A glutamate on a helix of the target, a bacterial DUF4168 domain-containing protein, lies where all three complementarity-determining regions (CDRs) of a 121-residue nanobody converge. All structures and binding effects described here are computed predictions, and none is measured.

Target sequence: MNILKRVKALILSLIICSTAVMAQNMPMQQIAPADSVSDSELEQFVIIAQELQGIRMELDSMVVAKLEEEGMSTARFQEIMQSKQNPEGEEIELTTKEEETVANMQSFLQQASMSAQKQQMQSIQDSEMSAQRFQSIAQAMQSNKDLAMRMQTMAMEMESK

Starting binder sequence: QVQLVESGGGSVQAGGSLRLSCAASGYTKRIRNVAWFRQAPGKGDERVAVIYRSFNSTNYADSVKGRFTISQDNAKNTVYLQMNSLKPEDTALYYCASFTYGLFRERLVNWGQGTQVTVSS

Computed backbone of the complex, before any changes:
Amino acid sequence: MNILKRVKALILSLIICSTAVMAQNMPMQQIAPADSVSDSELEQFVIIAQELQGIRMELDSMVVAKLEEEGMSTARFQEIMQSKQNPEGEEIELTTKEEETVANMQSFLQQASMSAQKQQMQSIQDSEMSAQRFQSIAQAMQSNKDLAMRMQTMAMEMESK
Amino acid sequence: QVQLVESGGGSVQAGGSLRLSCAASGYTKRIRNVAWFRQAPGKGDERVAVIYRSFNSTNYADSVKGRFTISQDNAKNTVYLQMNSLKPEDTALYYCASFTYGLFRERLVNWGQGTQVTVSS
Repeated sequence: MNILKRVKALILSLIICSTAVMAQNMPMQQIAPADSVSDSELEQFVIIAQELQGIRMELDSMVVAKLEEEGMSTARFQEIMQSKQNPEGEEIELTTKEEETVANMQSFLQQASMSAQKQQMQSIQDSEMSAQRFQSIAQAMQSNKDLAMRMQTMAMEMESK
Repeated sequence: QVQLVESGGGSVQAGGSLRLSCAASGYTKRIRNVAWFRQAPGKGDERVAVIYRSFNSTNYADSVKGRFTISQDNAKNTVYLQMNSLKPEDTALYYCASFTYGLFRERLVNWGQGTQVTVSS
């Protein structure tokens, strides 16, 4: 996957996080004009995005570690979970150990995901940028390649320092 | 700016225990994980343990699993390394390092100066 596709996937993830905050407090349909986003404001956006991505990466790392302790590969777990979400698809036989592991993982994931979402919402709320403004900028990046590339360039420069 | 100060090193006999502390100060909200590293004479650095802020999840090098425990006290901004059943091979300079995430990779925030651990047979 090329770097632009990775950036667009990241932006979509940020929109999902900010939408959860907005769904409780504010209506959707705000898209920031690209020329309204200063470099200073974009820097604050990047700082927040880095925090949200950090929480997500910690969750992913913990899930992989838990699966390793249970003796199940990430690929196998994903295959099983996709089968459970689409019962009309391919039927997959699970061993007794695999069924136990999946039950343990589902309970673990529910609690960990709720905690991650709460922490991500808190990071946005504790920032200098309103959740509404954060979402409006994230939405603008979906439709404006130049703004997304500005964000990527700024993030890369900040991360090299 | 984040500063890290290690303490708790010293000399012990094989089979003994030590508890190391890594005290963080400054803008610690940016820290996503803290790891303990060690550098033994004539060897490269080894990451022995890591703890993640969000979930208190941990990971250990195989050489220390079951003997070392990493933990944290967020009220004191301090990460601990409890080292039990120490062996002469554990002799090293131990230092902590704190990390954050960028959009694409883990980034070092800062590291400490280290504390010496010496285990005699």

Residues are numbered sequentially along each chain, not by an antibody scheme. The central glutamate is target Glu58, which forms a salt bridge with binder Arg32, hydrogen bonds with Ser54 and packing contacts with Tyr52, Phe55 and Tyr101. On one side, binder Phe55 and Ser57 in CDR2 lie against target Met62. On the other, CDR3 extends toward target Ala49, Ala155 and Glu159. Each candidate carries one binder substitution and is compared with the parent sequence, the best design up to that point.

## Candidate 1: Tyr101→Gly

The Tyr101→Gly variant is predicted to engage the target less strongly than the parent sequence does. In CDR3, the tyrosine covers target Gly54, Met57 and Glu58, whereas the glycine variant cannot be placed reliably on the target. A helical glycine such as target Gly54 leaves room for a broad ring, and uncovering this patch probably contributes to the loss. Tyr101 is retained.

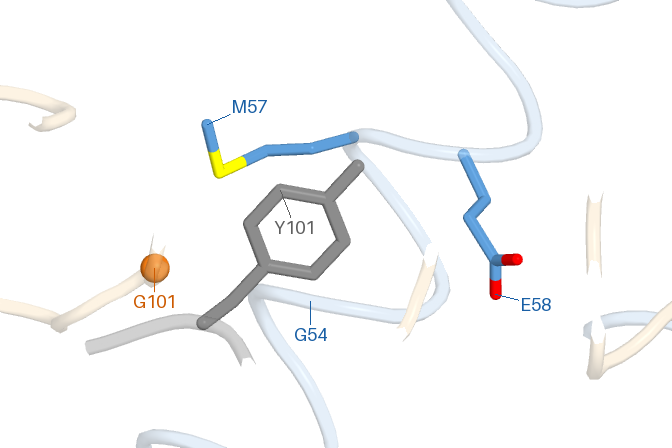
Tyr101→Gly is shown with the old side chain in gray, the new residue in orange and target Gly54, Met57 and Glu58 in blue. The close-ups each come from a single predicted structure, whose polar contacts are dashed; some don't hold up in repeat predictions, and the text doesn't count them.

## Candidate 2: Arg30→Ser

The Arg30→Ser mutant should bind about as well as the parent sequence in the model. This CDR1 arginine only grazes target Glu51, and serine finds no lasting contact, although binder Ser54 gains packing against target Glu58. The opposite charges at this edge appear to contribute little. The substitution is not carried forward.

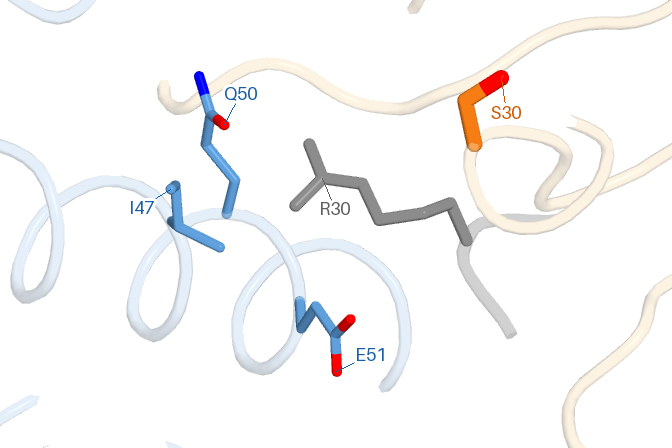
Arg30→Ser is shown with target Ile47, Gln50 and Glu51.

## Candidate 3: Tyr101→Trp

The model indicates that Tyr101→Trp leaves the interface about as strong as before. The indole keeps target Gly54 and Met57 and exchanges Glu58 for Gln53. Elsewhere, binder Arg53 gains a salt bridge to target Glu51, while binder Ser54 and Leu103 add packing against target Glu58 and Met151, respectively. These additions bring no net benefit, and either large ring seems able to cover the patch. The parent sequence keeps tyrosine.

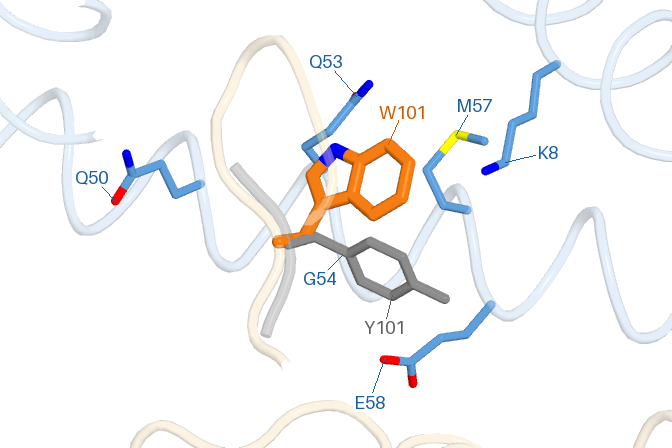
Tyr101→Trp is shown with target Gln53, Gly54, Met57 and Glu58.

## Candidate 4: Phe104→Asp

Following Phe104→Asp, the complex shows severely impaired predicted binding. The CDR3 phenylalanine rests against target Val7, Gln152 and Met156, and with aspartate no dependable arrangement of the complex emerges. A likely cause is the carboxylate, which would have to shed water beside nonpolar side chains and sit near the like charge of target Glu159. The substitution is discarded.

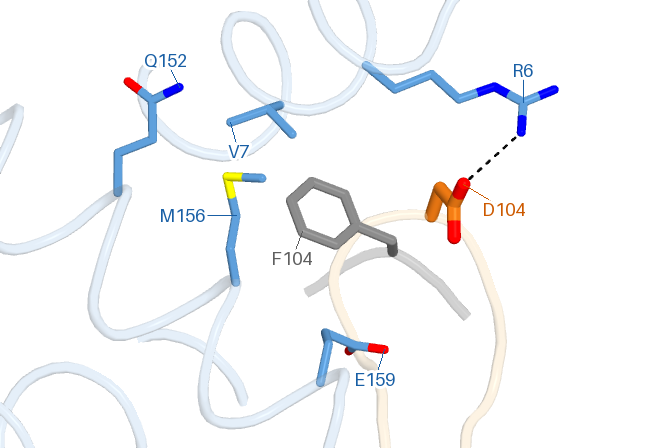
Phe104→Asp is shown with target Val7, Gln152, Met156 and Glu159.

## Candidate 5: Lys29→Tyr

The Lys29→Tyr variant is expected to engage the target less strongly than the parent sequence does. Lys29 in CDR1 has no persistent target contact, yet the position of the tyrosine variant on the target is uncertain. The contacts do not explain this result, and lysine stays.

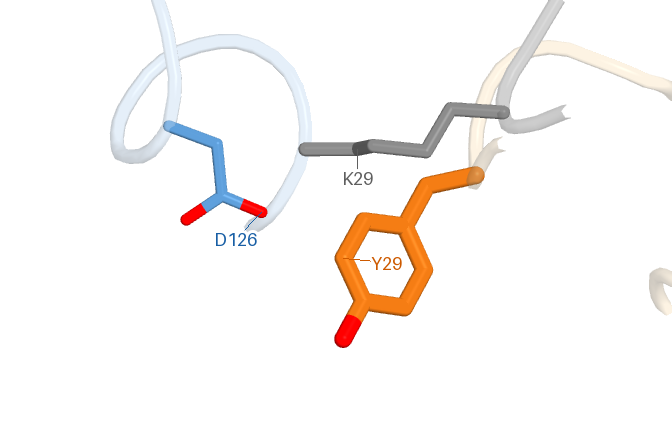
Lys29→Tyr is shown with target Asp126.

## Candidate 6: Arg107→Lys

The Arg107→Lys mutant is predicted to bind much as the parent sequence does. Both residues lie against target Glu159 from CDR3. Each offers a long, positively charged side chain to this acidic neighbor, which may be why they are interchangeable. The parent sequence is unchanged.

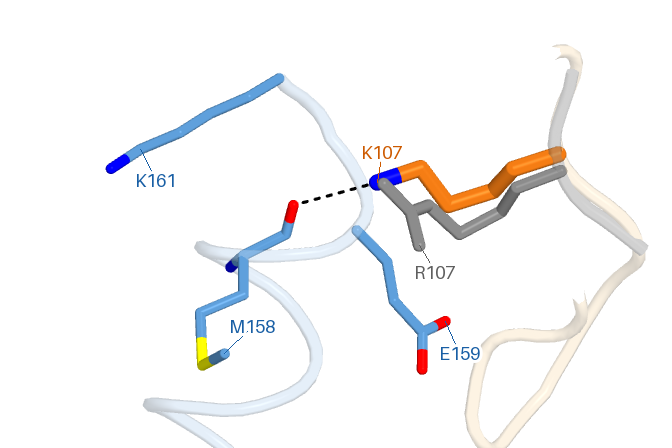
Arg107→Lys is shown with target Met158, Glu159 and Lys161.

## Candidate 7: Leu103→Val

According to the model, Leu103→Val greatly weakens the interface. The CDR3 leucine fits among target Leu10, Ala49, Gln50 and Ala155, while its backbone hydrogen bonds to Glu159. The valine variant has no well-defined binding mode. Valine is also hydrophobic, but it is shorter and branches next to the backbone, so it plausibly cannot reach into this pocket. Leucine is kept.

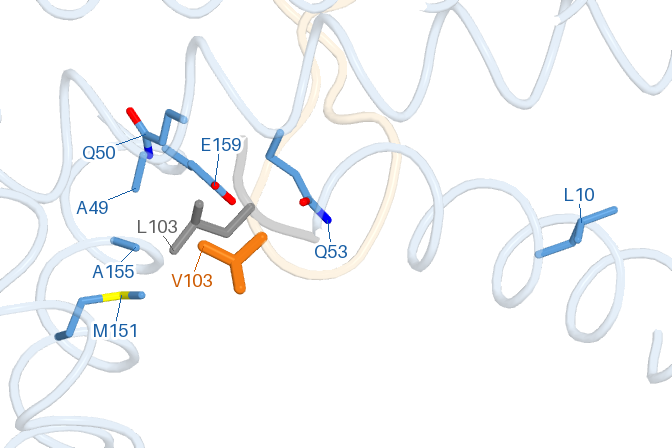
Leu103→Val is shown with target Leu10, Ala49, Gln50, Ala155 and Glu159.

## Candidate 8: Tyr101→His

Following Tyr101→His, the modelled complex shows impaired binding. The tyrosine's contacts with target Gly54, Met57 and Glu58 give way to a complex too uncertain to interpret. Histidine is smaller and more polar than tyrosine or tryptophan, so the series suggests that this position needs a broad hydrophobic face and that aromaticity alone is insufficient. Tyrosine again remains.

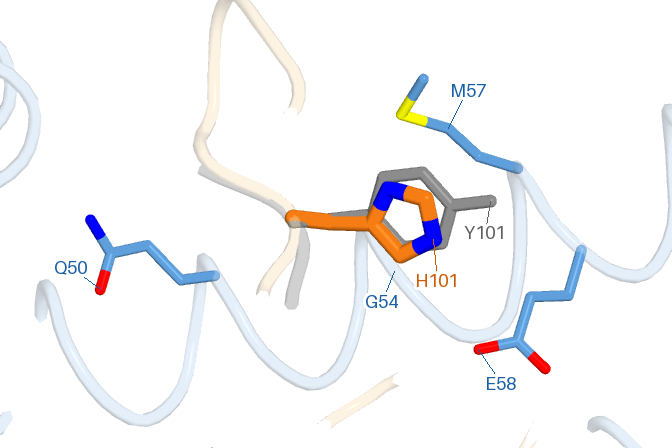
Tyr101→His is shown with target Gln50, Gly54, Met57 and Glu58.

## Candidate 9: Arg30→Phe

The Arg30→Phe variant is computed to engage the target about as strongly as the parent sequence does. A glancing contact with target Glu51 becomes an equally marginal one with Ile47. Binder Ser54 gains packing against target Glu58, and binder Arg105 loses its hydrogen bond to the backbone of target Glu159. Position 30 appears too peripheral for its chemistry to matter much, and arginine is retained.

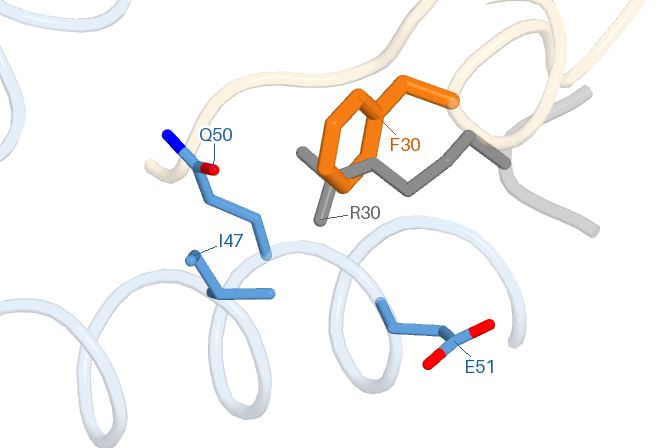
Arg30→Phe is shown with target Ile47, Gln50 and Glu51.

## Candidate 10: Leu103→Phe

The Leu103→Phe mutant is expected to bind more avidly than the parent sequence. Phenylalanine preserves the contacts with target Ala49, Gln50 and Ala155 and the backbone hydrogen bond to Glu159, and it reaches Val46 and Gln53 in place of Leu10. The larger ring probably fills the space beside the small alanines more completely.

Elsewhere, binder Phe55 gains target Ser115 and binder Phe104 gains target Glu159, while binder Tyr101 and Arg107 lose their packing against target Gly54 and Glu159, respectively. This candidate becomes the parent sequence.

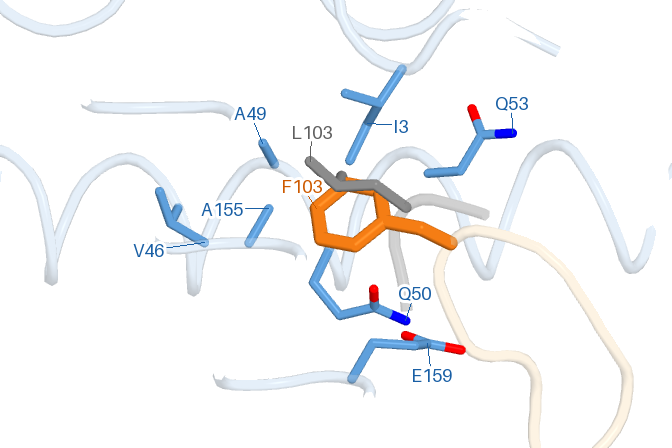
Leu103→Phe is shown with target Val46, Ala49, Gln50, Gln53, Ala155 and Glu159.

## Candidate 11: Phe103→Gly

The model indicates that Phe103→Gly sharply weakens the interface. Glycine removes the ring seated among target Val46, Ala49, Gln50, Gln53 and Ala155, and the binder no longer adopts a reliable position. An empty pocket and a more flexible loop are plausible causes, consistent with the valine result. Phe103 is retained.

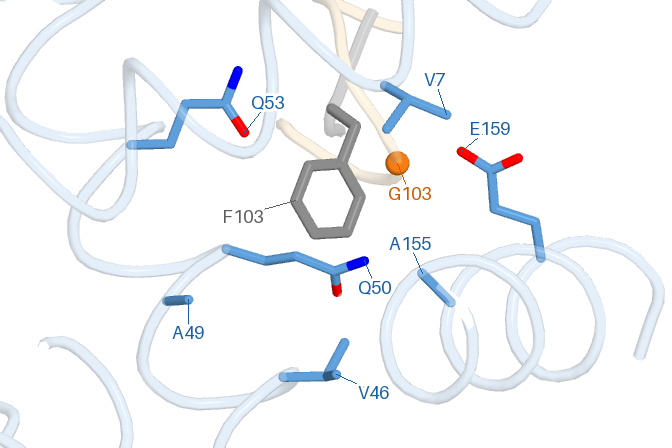
Phe103→Gly is shown with target Val46, Ala49, Gln50, Gln53 and Ala155.

## Candidate 12: Phe55→Val

Following Phe55→Val, predicted binding is greatly impaired. In the parent sequence, this CDR2 ring spans target Met62 and a second helical stretch bearing Ala112, Ser115, Ala116 and Gln119. No trustworthy complex is obtained with valine, which is probably too short to bridge these surfaces. The substitution is dropped.

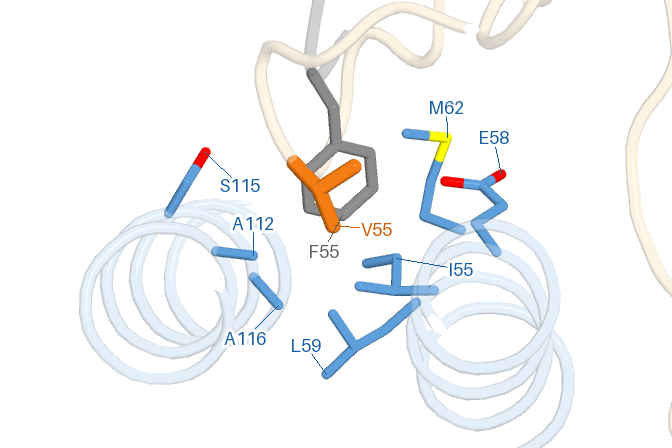
Phe55→Val is shown with target Glu58, Leu59, Met62, Ala112, Ser115 and Ala116.

## Candidate 13: Tyr52→Ser

The Tyr52→Ser variant is predicted to engage the target far less strongly than the parent sequence does. Tyr52 in CDR2 lies against target Ser61 and Met62, and the placement of the serine variant is unresolved. Serine keeps a hydroxyl but lacks the ring and its reach, suggesting that aromatic packing against the methionine matters. Tyr52 stays.

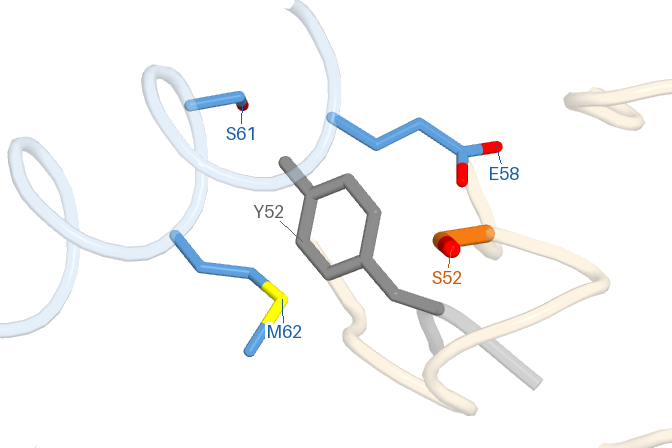
Tyr52→Ser is shown with target Glu58, Ser61 and Met62.

## Candidate 14: Ser54→His

The Ser54→His mutant should, by prediction, bind more avidly than the parent sequence. The CDR2 serine hydrogen bonds to target Gln119, and histidine engages the same residue through its backbone. In CDR3, binder Arg105 gains a salt bridge to target Glu159. Because the imidazole makes no evident contact of its own, the benefit may be indirect, perhaps a small shift in how the binder sits. His54 joins Phe103 in the parent sequence.

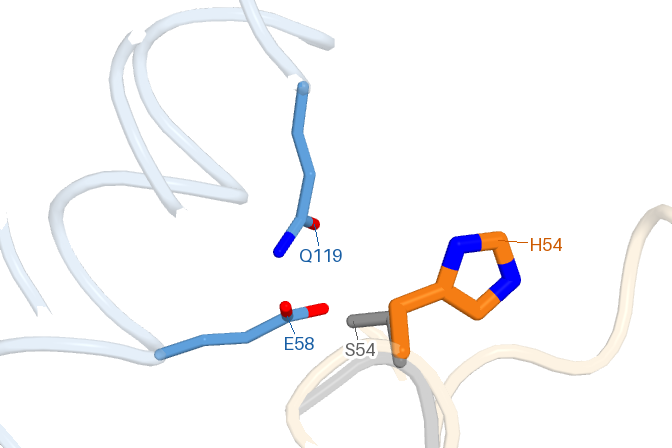
Ser54→His is shown with target Glu58 and Gln119.

## Candidate 15: Phe104→Gly

In the model, Phe104→Gly leaves the strength of the interface essentially intact. Packing against target Val7 and Glu159 is replaced by faint contact with Gln53 and Met57. Neighboring binder Phe103 adjusts, moving its backbone hydrogen bond from target Glu159 to Gln50 and exchanging Ala49 for Met158. The ring at 104 thus seems dispensable, which points to the introduced charge as the problem with aspartate, although that was tested in an earlier parent sequence. Phe104 is retained.

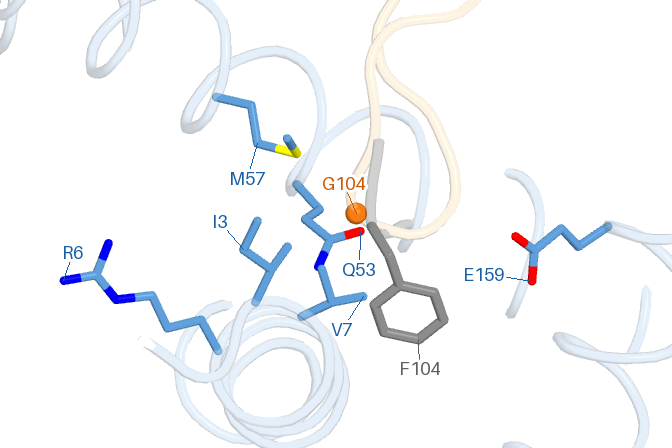
Phe104→Gly is shown with target Val7, Gln53, Met57 and Glu159.

## Candidate 16: Phe103→Gly with His54 present

Following Phe103→Gly in the current parent sequence, the complex shows impaired predicted binding. Here the ring contacts target Val46, Ala49, Gln50, Met151 and Ala155, whereas glycine only brushes Leu10 and Met57. Binder Arg105 loses its salt bridge, and binder Tyr52 loses target Ser61. New packing of binder Phe55 on target Leu59 and binder Phe104 on target Leu10 does not compensate. The penalty is smaller than in candidate 11, but again argues for a filled pocket, and Phe103 stays.

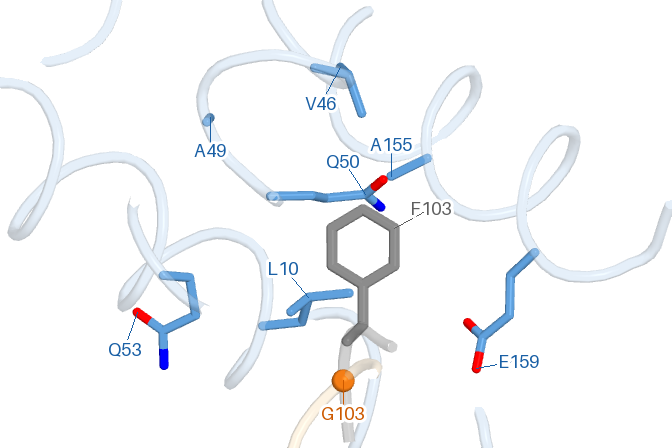
Phe103→Gly is shown with target Leu10, Val46, Ala49, Gln50 and Ala155.

## Candidate 17: Ser57→Tyr

The Ser57→Tyr variant is predicted to engage the target more strongly than the parent sequence does. Serine at this CDR2 position touches only target Met62. Tyrosine keeps that contact, extends to target Lys66 and Phe108, and hydrogen bonds to the Lys66 backbone. The gain plausibly comes from covering more nonpolar surface while also supplying a polar anchor. The substitution is carried forward.

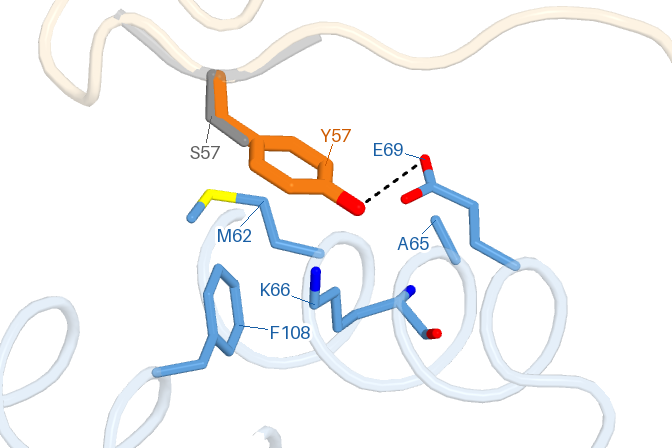
Ser57→Tyr is shown with target Met62, Ala65, Lys66, Glu69 and Phe108.

## Final design and target preferences

The best design combines Leu103→Phe, Ser54→His and Ser57→Tyr. Its interface is modelled with confidence, and its predicted binding is far better than that of the starting binder.

Final binder sequence: QVQLVESGGGSVQAGGSLRLSCAASGYTKRIRNVAWFRQAPGKGDERVAVIYRHFNYTNYADSVKGRFTISQDNAKNTVYLQMNSLKPEDTALYYCASFTYGFFRERLVNWGQGTQVTVSS

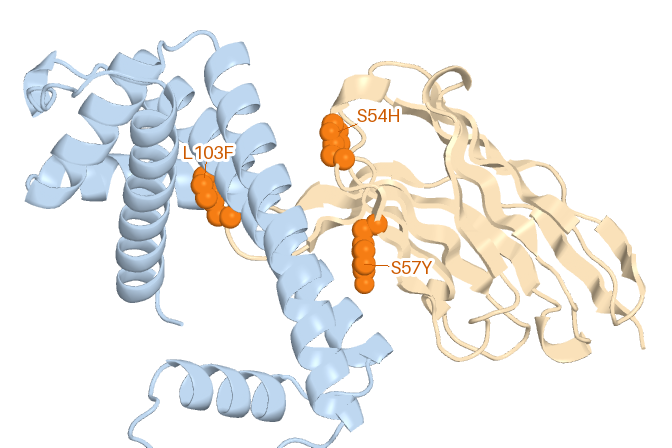
The final complex is shown with the target in pale blue, the binder in pale orange and the side chains that differ from the start as orange spheres.

In this model, target Glu58 keeps its salt bridge with binder Arg32 and hydrogen bonds to binder Asn33. Further hydrogen bonds link binder Asn59 to target Glu69 and binder Tyr101 to target Ser61. Binder positions 32, 33 and 59 are untested, so their importance is unknown.

The predictions favor large aromatic side chains around this polar center. In CDR2, these are Tyr52, Phe55 and Tyr57, which surround target Met62, with histidine preferred over serine at position 54. In CDR3, they are tyrosine or tryptophan at 101, over target Met57, and phenylalanine at 103, in the pocket lined by target Val46, Ala49 and Ala155. Binder position 30 tolerates varied chemistry, 107 accepts either arginine or lysine, and 104 can lose its ring. The predictions disfavor small side chains at binder positions 52, 55, 101 and 103, histidine at 101, a negative charge at 104, and tyrosine in place of Lys29.